A binder for this site on a rubrerythrin diiron-binding domain-containing protein from an Acidobacteriota bacterium had to suit two kinds of chemistry at once. The target's helices presented tyrosines, leucines and alanines alongside acidic and basic side chains, so covering the nonpolar surface also meant accommodating nearby charges. All structures and binding effects described here are computational predictions, not measurements.

Target sequence: MPTVETGANALTEQQLGLMIQYTVEAYKTFEKLAENLPNPMAATMFQQFAEDEREHRDLIELKIQAAGASRVRVTLGGDLLFQDILEGDLSFREMTEFLIARERTMEKKLNEYGRGASPVDRYLLIYLAAGKRAHIVELERELELIKLDPDWFKREDAQWRIVHGPRAE

The starting binder, a 67-residue minibinder with three helices: MSKYLKKLLELLEKRGESSSPGDYEEFYDAFKEFLKEFGKPDERDKLILEAIREAFDEYDEDIEFKQ

A model of the two together, with the target as the first chain:
Amino acid sequence: MPTVETGANALTEQQLGLMIQYTVEAYKTFEKLAENLPNPMAATMFQQFAEDEREHRDLIELKIQAAGASRVRVTLGGDLLFQDILEGDLSFREMTEFLIARERTMEKKLNEYGRGASPVDRYLLIYLAAGKRAHIVELERELELIKLDPDWFKREDAQWRIVHGPRAE
Amino acid sequence: MSKYLKKLLELLEKRGESSSPGDYEEFYDAFKEFLKEFGKPDERDKLILEAIREAFDEYDEDIEFKQ
């Protein structure tokens, strides 16, 4: 039998499971935003984000298959949870800030995994983390629009409520 | 599997077979050519390339400290 590579830095099934679960939750969130936001530029941006997460999930699944690993179900905790954004009463601005925080946390976690990873896994982790950085920059650009047009989020939030009804409370 | 995803996976896996410093430059150049083939360079692609370059620089520093 070939010797199992034991570089201490191979991605674990738990790490891979967390990465997949995050991409699944992010995909669902971005897809719903893309389908329901009335501003077409914002909707297009979130559609691209959703496609990015689908790509990332597929890459991670191929890595799992190549490693002969089992797919482990992981429950996202704390600062990686998405459920509040879909069921809360966040304004569009608050939602954008929430997404930035989640993406920043995941970027940091992917970079931490990469610093400990073997070269085989390192380039995948770098690529995934770079995707989170790009999402963060694009979301921060949305927040800059508030400085240039103070009514920007008011119009987006009003249109959001017309399409989806009042938020809880 | 899309032609894009298959090509991307091949590029990522090829780098996993090597760890020399010259290989990071080769990967970076290959990834830039990949982006030209499957998309037009735009601001988003530039952000991804910059983040990748920063990550390479950080990993090289970690390797040197452990030697």

The first design changed glycine 16 to phenylalanine in binder helix 1 and was predicted to destabilize the complex. The glycine had only grazed the target's Pro119, Val120 and Tyr123, and the mutant could not be docked reliably. There may have been no room for a ring.

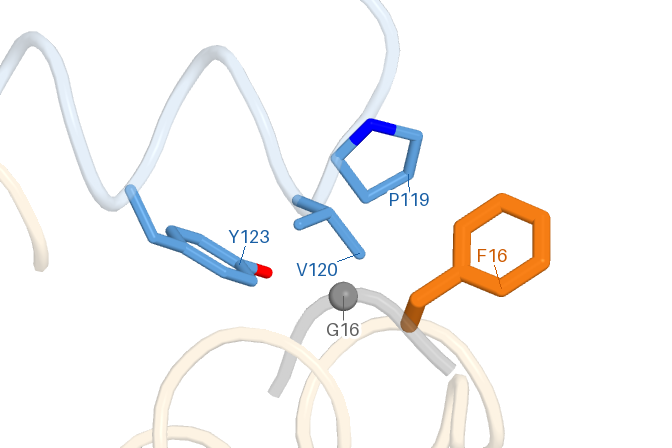
Glycine 16 to phenylalanine near the target's Pro119, Val120 and Tyr123, with the old side chain gray, the new one orange and target residues blue. In every panel, a dashed line is a polar contact in that particular model; the text counts only contacts that most of the models share.

Arginine 44 to glutamate, in binder helix 3, was computed to be unfavorable. The arginine had formed salt bridges with the target's Asp52 and Glu138 and rested against its Gln48. The mutant's placement was uncertain, plausibly because an acid now faced other acids.

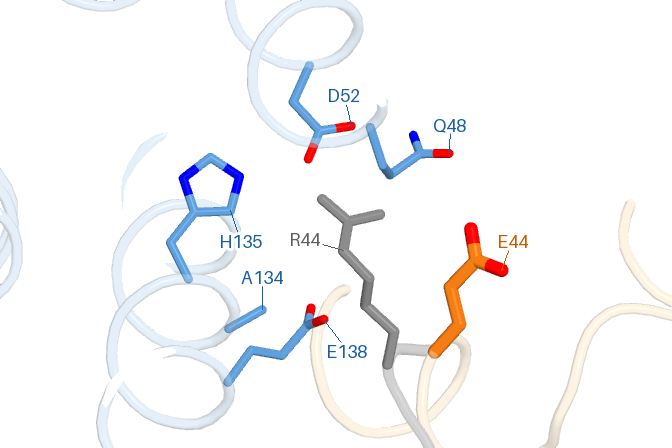
Arginine 44 to glutamate, overlaid on the earlier pose, with the target's Gln48, Asp52 and Glu138.

Further along helix 3, glutamate 58 to proline was predicted to destabilize the complex. The glutamate had no consistent target contact to lose, yet no dependable binding mode emerged. Proline lacks a backbone amide hydrogen and may have disrupted the helix.

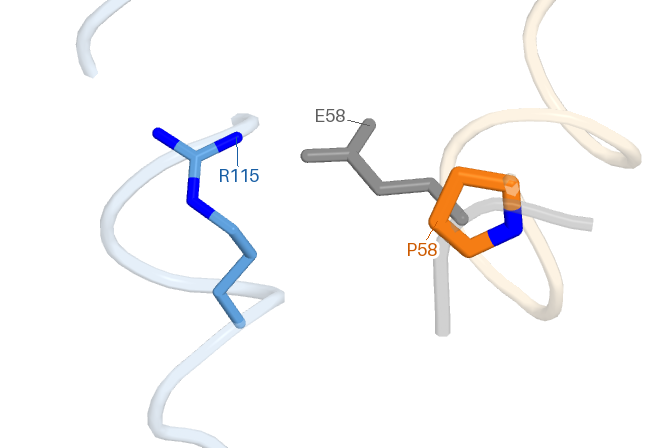
Glutamate 58 to proline, overlaid on the earlier pose, near the target's Arg115.

Changing alanine 51 to leucine in the same helix made little predicted difference. The alanine had touched the target's Ala130 and Arg133, whereas the leucine touched Arg133 and Ala134. The binder's Tyr4 also lost its hydrogen bond and packing with the target's Glu55. The extra bulk seemed merely to trade contacts, and it was not kept.

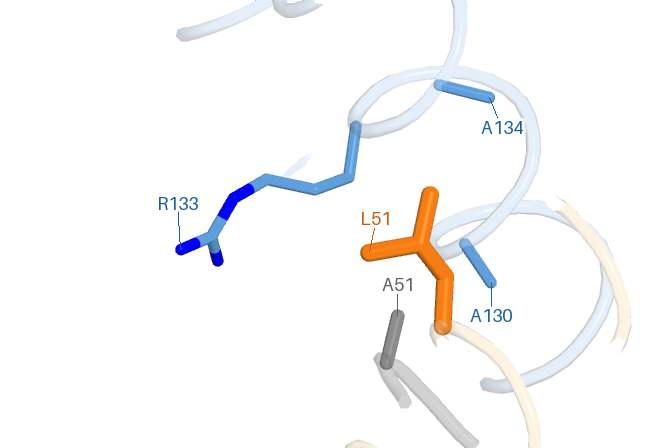
Alanine 51 to leucine beside the target's Ala130, Arg133 and Ala134.

In binder helix 2, phenylalanine 31 to arginine was computed to be unfavorable. The ring had lain against the target's Tyr127, and the mutant found no convincing position. A flexible, charged side chain was probably a poor replacement in this aromatic contact.

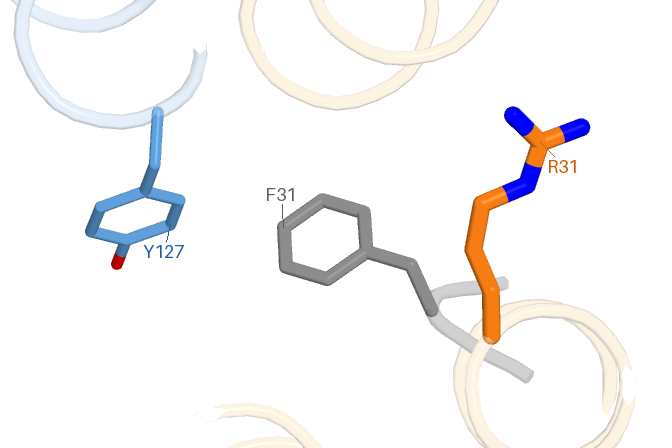
Phenylalanine 31 to arginine beside the target's Tyr127.

Phenylalanine 56 to leucine, in helix 3, was predicted to stabilize the complex. The phenylalanine had contacted the target's Tyr123 and Ile126, and the leucine retained only Ile126. However, the binder's Phe27 now reached Tyr123, and its Glu43 gained a salt bridge with the target's Arg141. The smaller side chain may have let the helices settle more comfortably. This became the best design so far and the basis for further mutations.

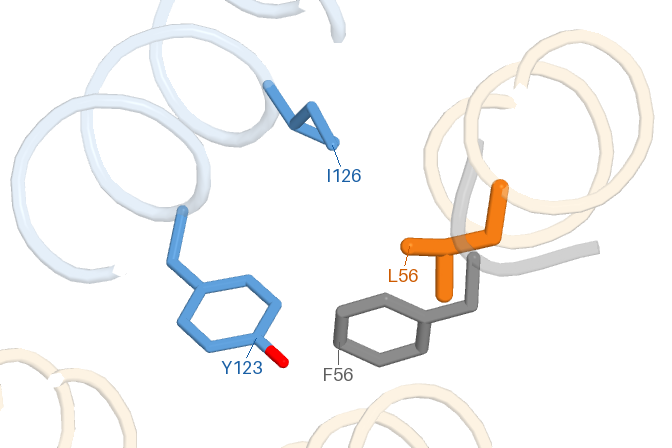
Phenylalanine 56 to leucine with the target's Tyr123 and Ile126.

On that background, leucine 8 to phenylalanine in helix 1 was computed to be strongly unfavorable. The leucine had nestled against the target's Tyr127, while the mutant had no trustworthy pose. Since both residues are hydrophobic, size or shape was the likely problem.

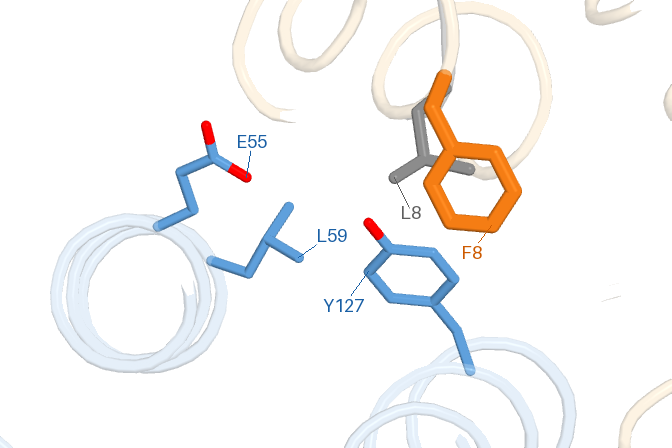
Leucine 8 to phenylalanine near the target's Glu55, Leu59 and Tyr127.

Phenylalanine 27 to methionine, in helix 2, was predicted to destabilize the complex severely. The mutation removed the ring that met the target's Tyr123, and the binder could no longer be placed with confidence. A flexible chain apparently could not substitute for a flat, nonpolar face.

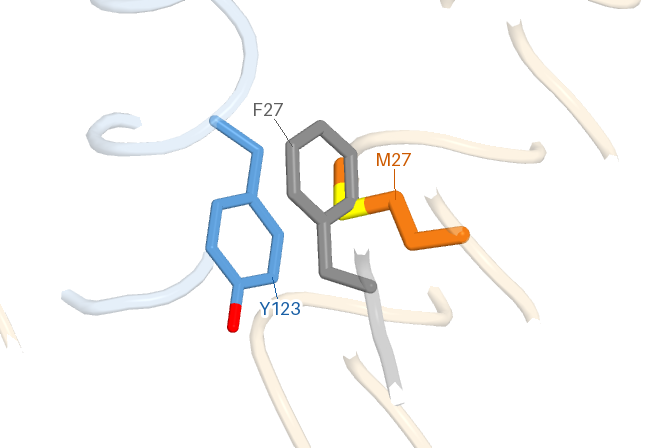
Phenylalanine 27 to methionine beside the target's Tyr123.

Back in helix 3, arginine 44 to asparagine was computed to be highly unfavorable. A short, neutral amide cannot reproduce the arginine's salt bridges to the target's Asp52 and Glu138, which probably explained why no reliable arrangement was found.

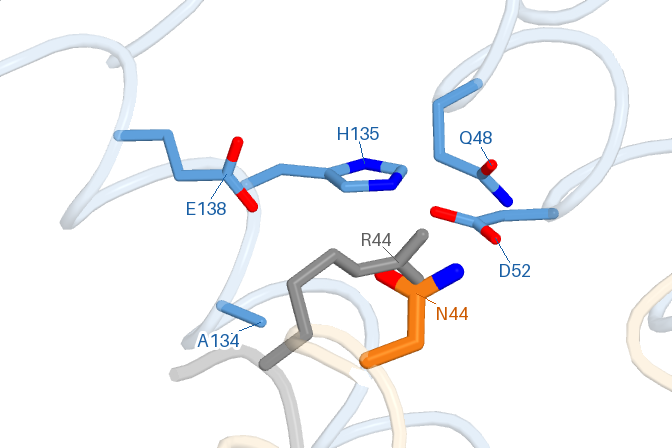
Arginine 44 to asparagine, overlaid on the earlier pose, with the target's Gln48, Asp52 and Glu138.

One helical turn away, isoleucine 48 to glutamate was predicted to destabilize the complex greatly. The isoleucine had covered the target's Ala130 and Ala134, and the mutant's position was unresolved. Those methyl groups would offer a buried carboxylate nothing in return for the water it shed.

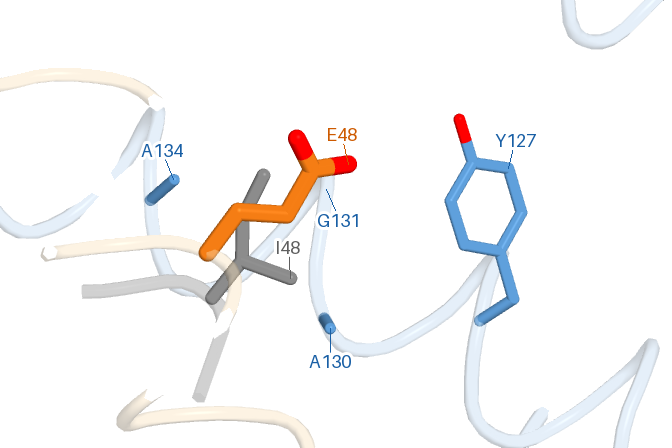
Isoleucine 48 to glutamate near the target's Tyr127, Ala130, Gly131 and Ala134.

Arginine 44 to alanine was computed to be very unfavorable, and the model gave no credible pose. Alanine suits a helix and would not repel the target's Asp52 and Glu138. Together with the glutamate and asparagine results, this suggested that the long, positively charged side chain itself mattered.

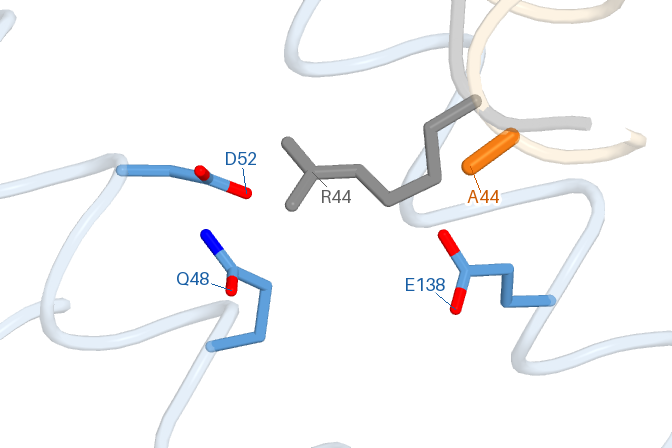
Arginine 44 to alanine, overlaid on the earlier pose, with the target's Gln48, Asp52 and Glu138.

In the binder loop between helices 1 and 2, proline 21 to methionine left predicted stability essentially unchanged. Neither residue made lasting contact with the target, which fit the neutral result, and the proline stayed.

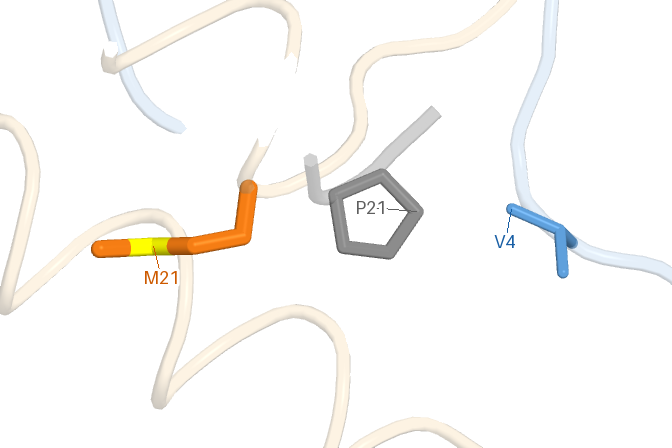
Proline 21 to methionine, shown with the target's Val4.

Phenylalanine 27 to histidine was predicted to destabilize the complex sharply. The histidine still lay against the target's Tyr123 and even hydrogen-bonded to it. The binder's Phe31 also reached that tyrosine, while its Ile48 lost the target's Ala130. These contacts did not readily explain so large a penalty, but with the methionine result they suggested a need for a ring that was also nonpolar.

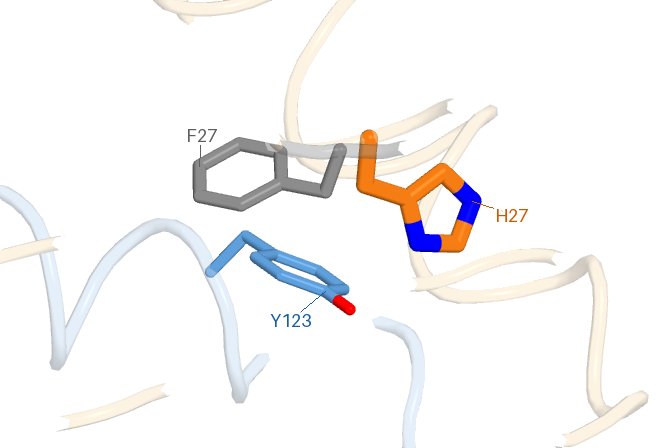
Phenylalanine 27 to histidine beside the target's Tyr123.

Arginine 15 to alanine, in helix 1, was computed to be about neutral. Both residues touched the target's Tyr123, so the arginine's charged tip seemed to contribute little. The mutation was not carried forward.

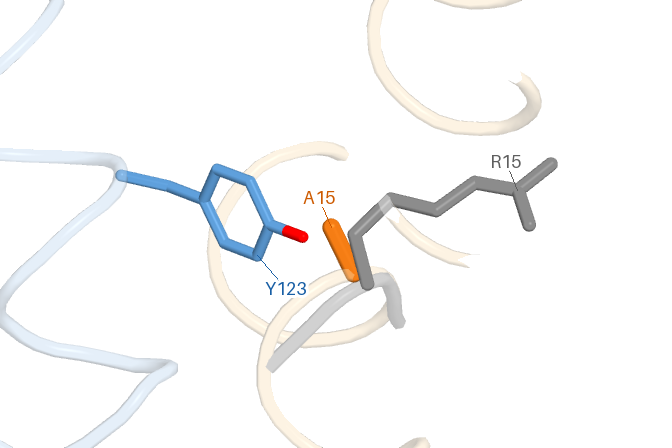
Arginine 15 to alanine beside the target's Tyr123.

In helix 3, alanine 55 to isoleucine was computed to be favorable. The alanine had reached only the target's Ile126, whereas the isoleucine also covered Ala129, Ala130 and Arg133, probably filling spare room. The binder's Leu12 picked up the target's Tyr127, and its Glu58 formed a salt bridge with Arg133. Although the binder's Leu47 and Ile52 lost the target's Ala134 and Ile126, respectively, this was the new best design so far, carrying Leu56 and Ile55.

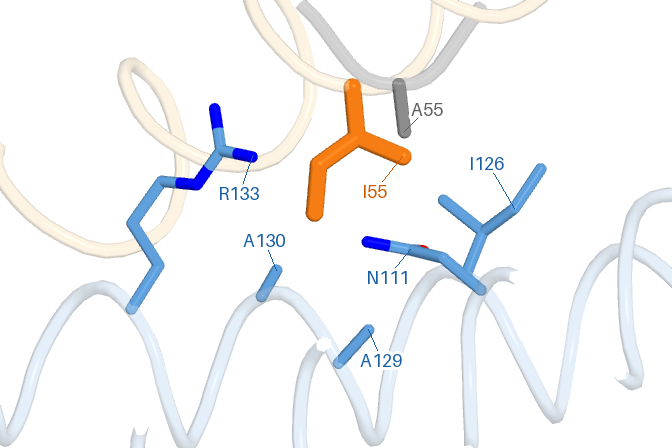
Alanine 55 to isoleucine among the target's Ile126, Ala129, Ala130 and Arg133.

Leucine 12 to isoleucine, in helix 1, was predicted to stabilize the complex. The side chain kept the target's Tyr123 and Leu124 but exchanged Tyr127 for Val120, and the binder's Ile52 regained the target's Ile126. The residues are isomers, so branching closer to the backbone presumably gave a better fit. Ile12 joined Ile55 and Leu56 in the best design so far.

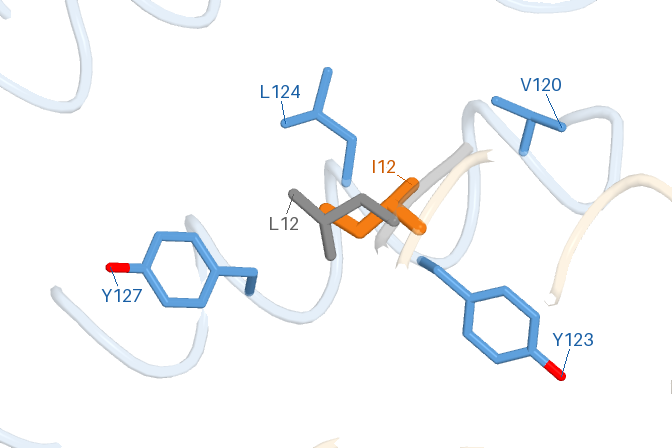
Leucine 12 to isoleucine among the target's Val120, Tyr123, Leu124 and Tyr127.

Tyrosine 24 to alanine, in helix 2, was computed to be unfavorable. The ring had leaned on the target's Arg122 and Tyr123, while the alanine offered only a backbone hydrogen bond to Tyr123. The binder's Ile12 and Ile52 also lost the target's Val120 and Ile126, respectively, suggesting that the ring had helped seat the surrounding interface.

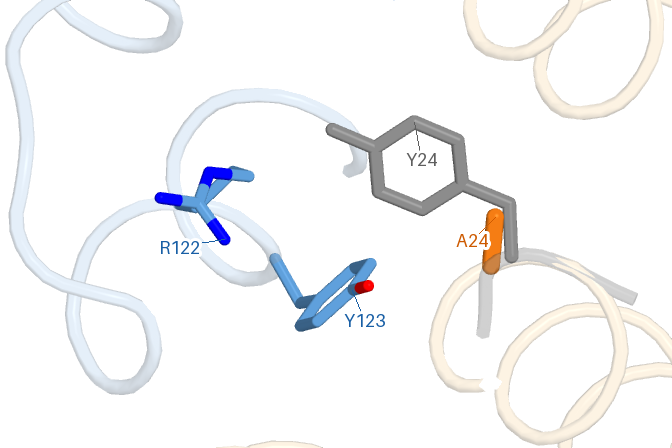
Tyrosine 24 to alanine beside the target's Arg122 and Tyr123.

Shortening leucine 5 to alanine in helix 1 was predicted to destabilize the complex. The residue kept the target's Leu59 but no longer reached its Glu55. The binder's Met1 and Lys6 gained contacts with the target's Asp58 and Leu62, and its Glu13 formed a salt bridge with the target's Lys63. Meanwhile, the binder's Leu9, Ile12 and Ile52 lost the target's Leu59, Val120 and Ile126, respectively. The new contacts apparently did not repay the lost hydrophobic packing.

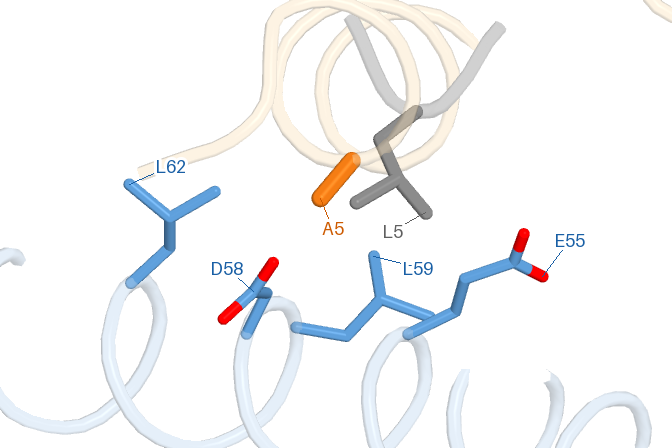
Leucine 5 to alanine near the target's Glu55, Asp58, Leu59 and Leu62.

Aspartate 23 to lysine, in the loop just before helix 2, was computed to be strongly unfavorable. Both residues only brushed the target's Tyr123, although the binder's Leu9 and Ile52 lost the target's Leu59 and Ile126. Direct contacts offered little explanation. Aspartate often caps the start of a helix, so the effect may have arisen within the binder.

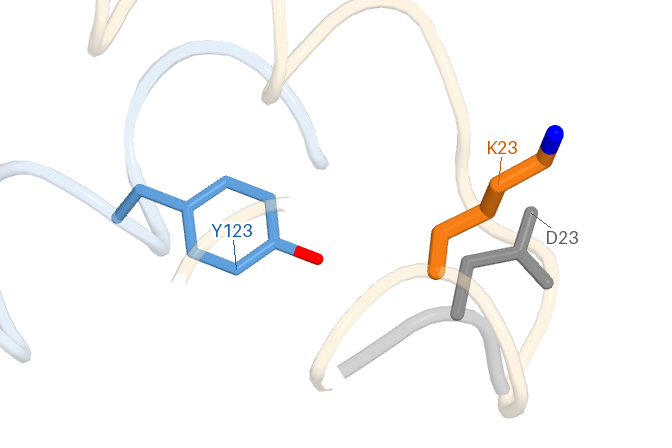
Aspartate 23 to lysine near the target's Tyr123.

The best design overall combined phenylalanine 56 to leucine, alanine 55 to isoleucine and leucine 12 to isoleucine. It was predicted to stabilize the complex greatly relative to the starting binder, and its interface was modelled with confidence.

Final sequence: MSKYLKKLLELIEKRGESSSPGDYEEFYDAFKEFLKEFGKPDERDKLILEAIREILDEYDEDIEFKQ

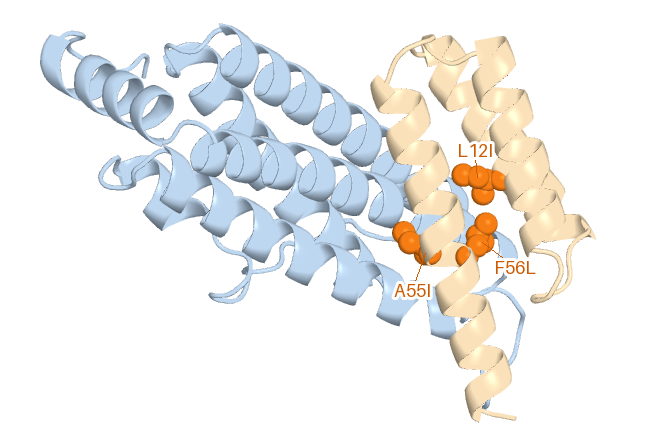
The final complex, with the target pale blue, the binder pale orange and the side chains that differ from the start as orange spheres.

For this target, the predictions favored closely fitted nonpolar side chains supported by complementary charges. On binder helix 1, that meant Leu5 against the target's Leu59, Leu8 against Tyr127, and Ile12 against Val120, Tyr123 and Leu124. Helix 2 needed large rings, with Tyr24 and Phe27 at the target's Tyr123 and Phe31 at Tyr127. Helix 3 did best with aliphatic Ile48, Ile55 and Leu56 along the target helix bearing Ile126 and Ala130, and with Arg44 bridging the target's Asp52 and Glu138. The binder's Glu43, Glu54, Glu58 and Asp62 also paired with target arginines, and its Tyr59 hydrogen-bonded to the backbone of the target's Asn111, though the value of these contacts was not isolated.

Binder positions 15, 21 and 51 tolerated the substitutions tried. The predictions argued against phenylalanine at 8 or 16, charge at 31 or 48, methionine or histidine at 27, trimming 5 or 24 to alanine, proline at 58, lysine at 23, and giving up the arginine at 44.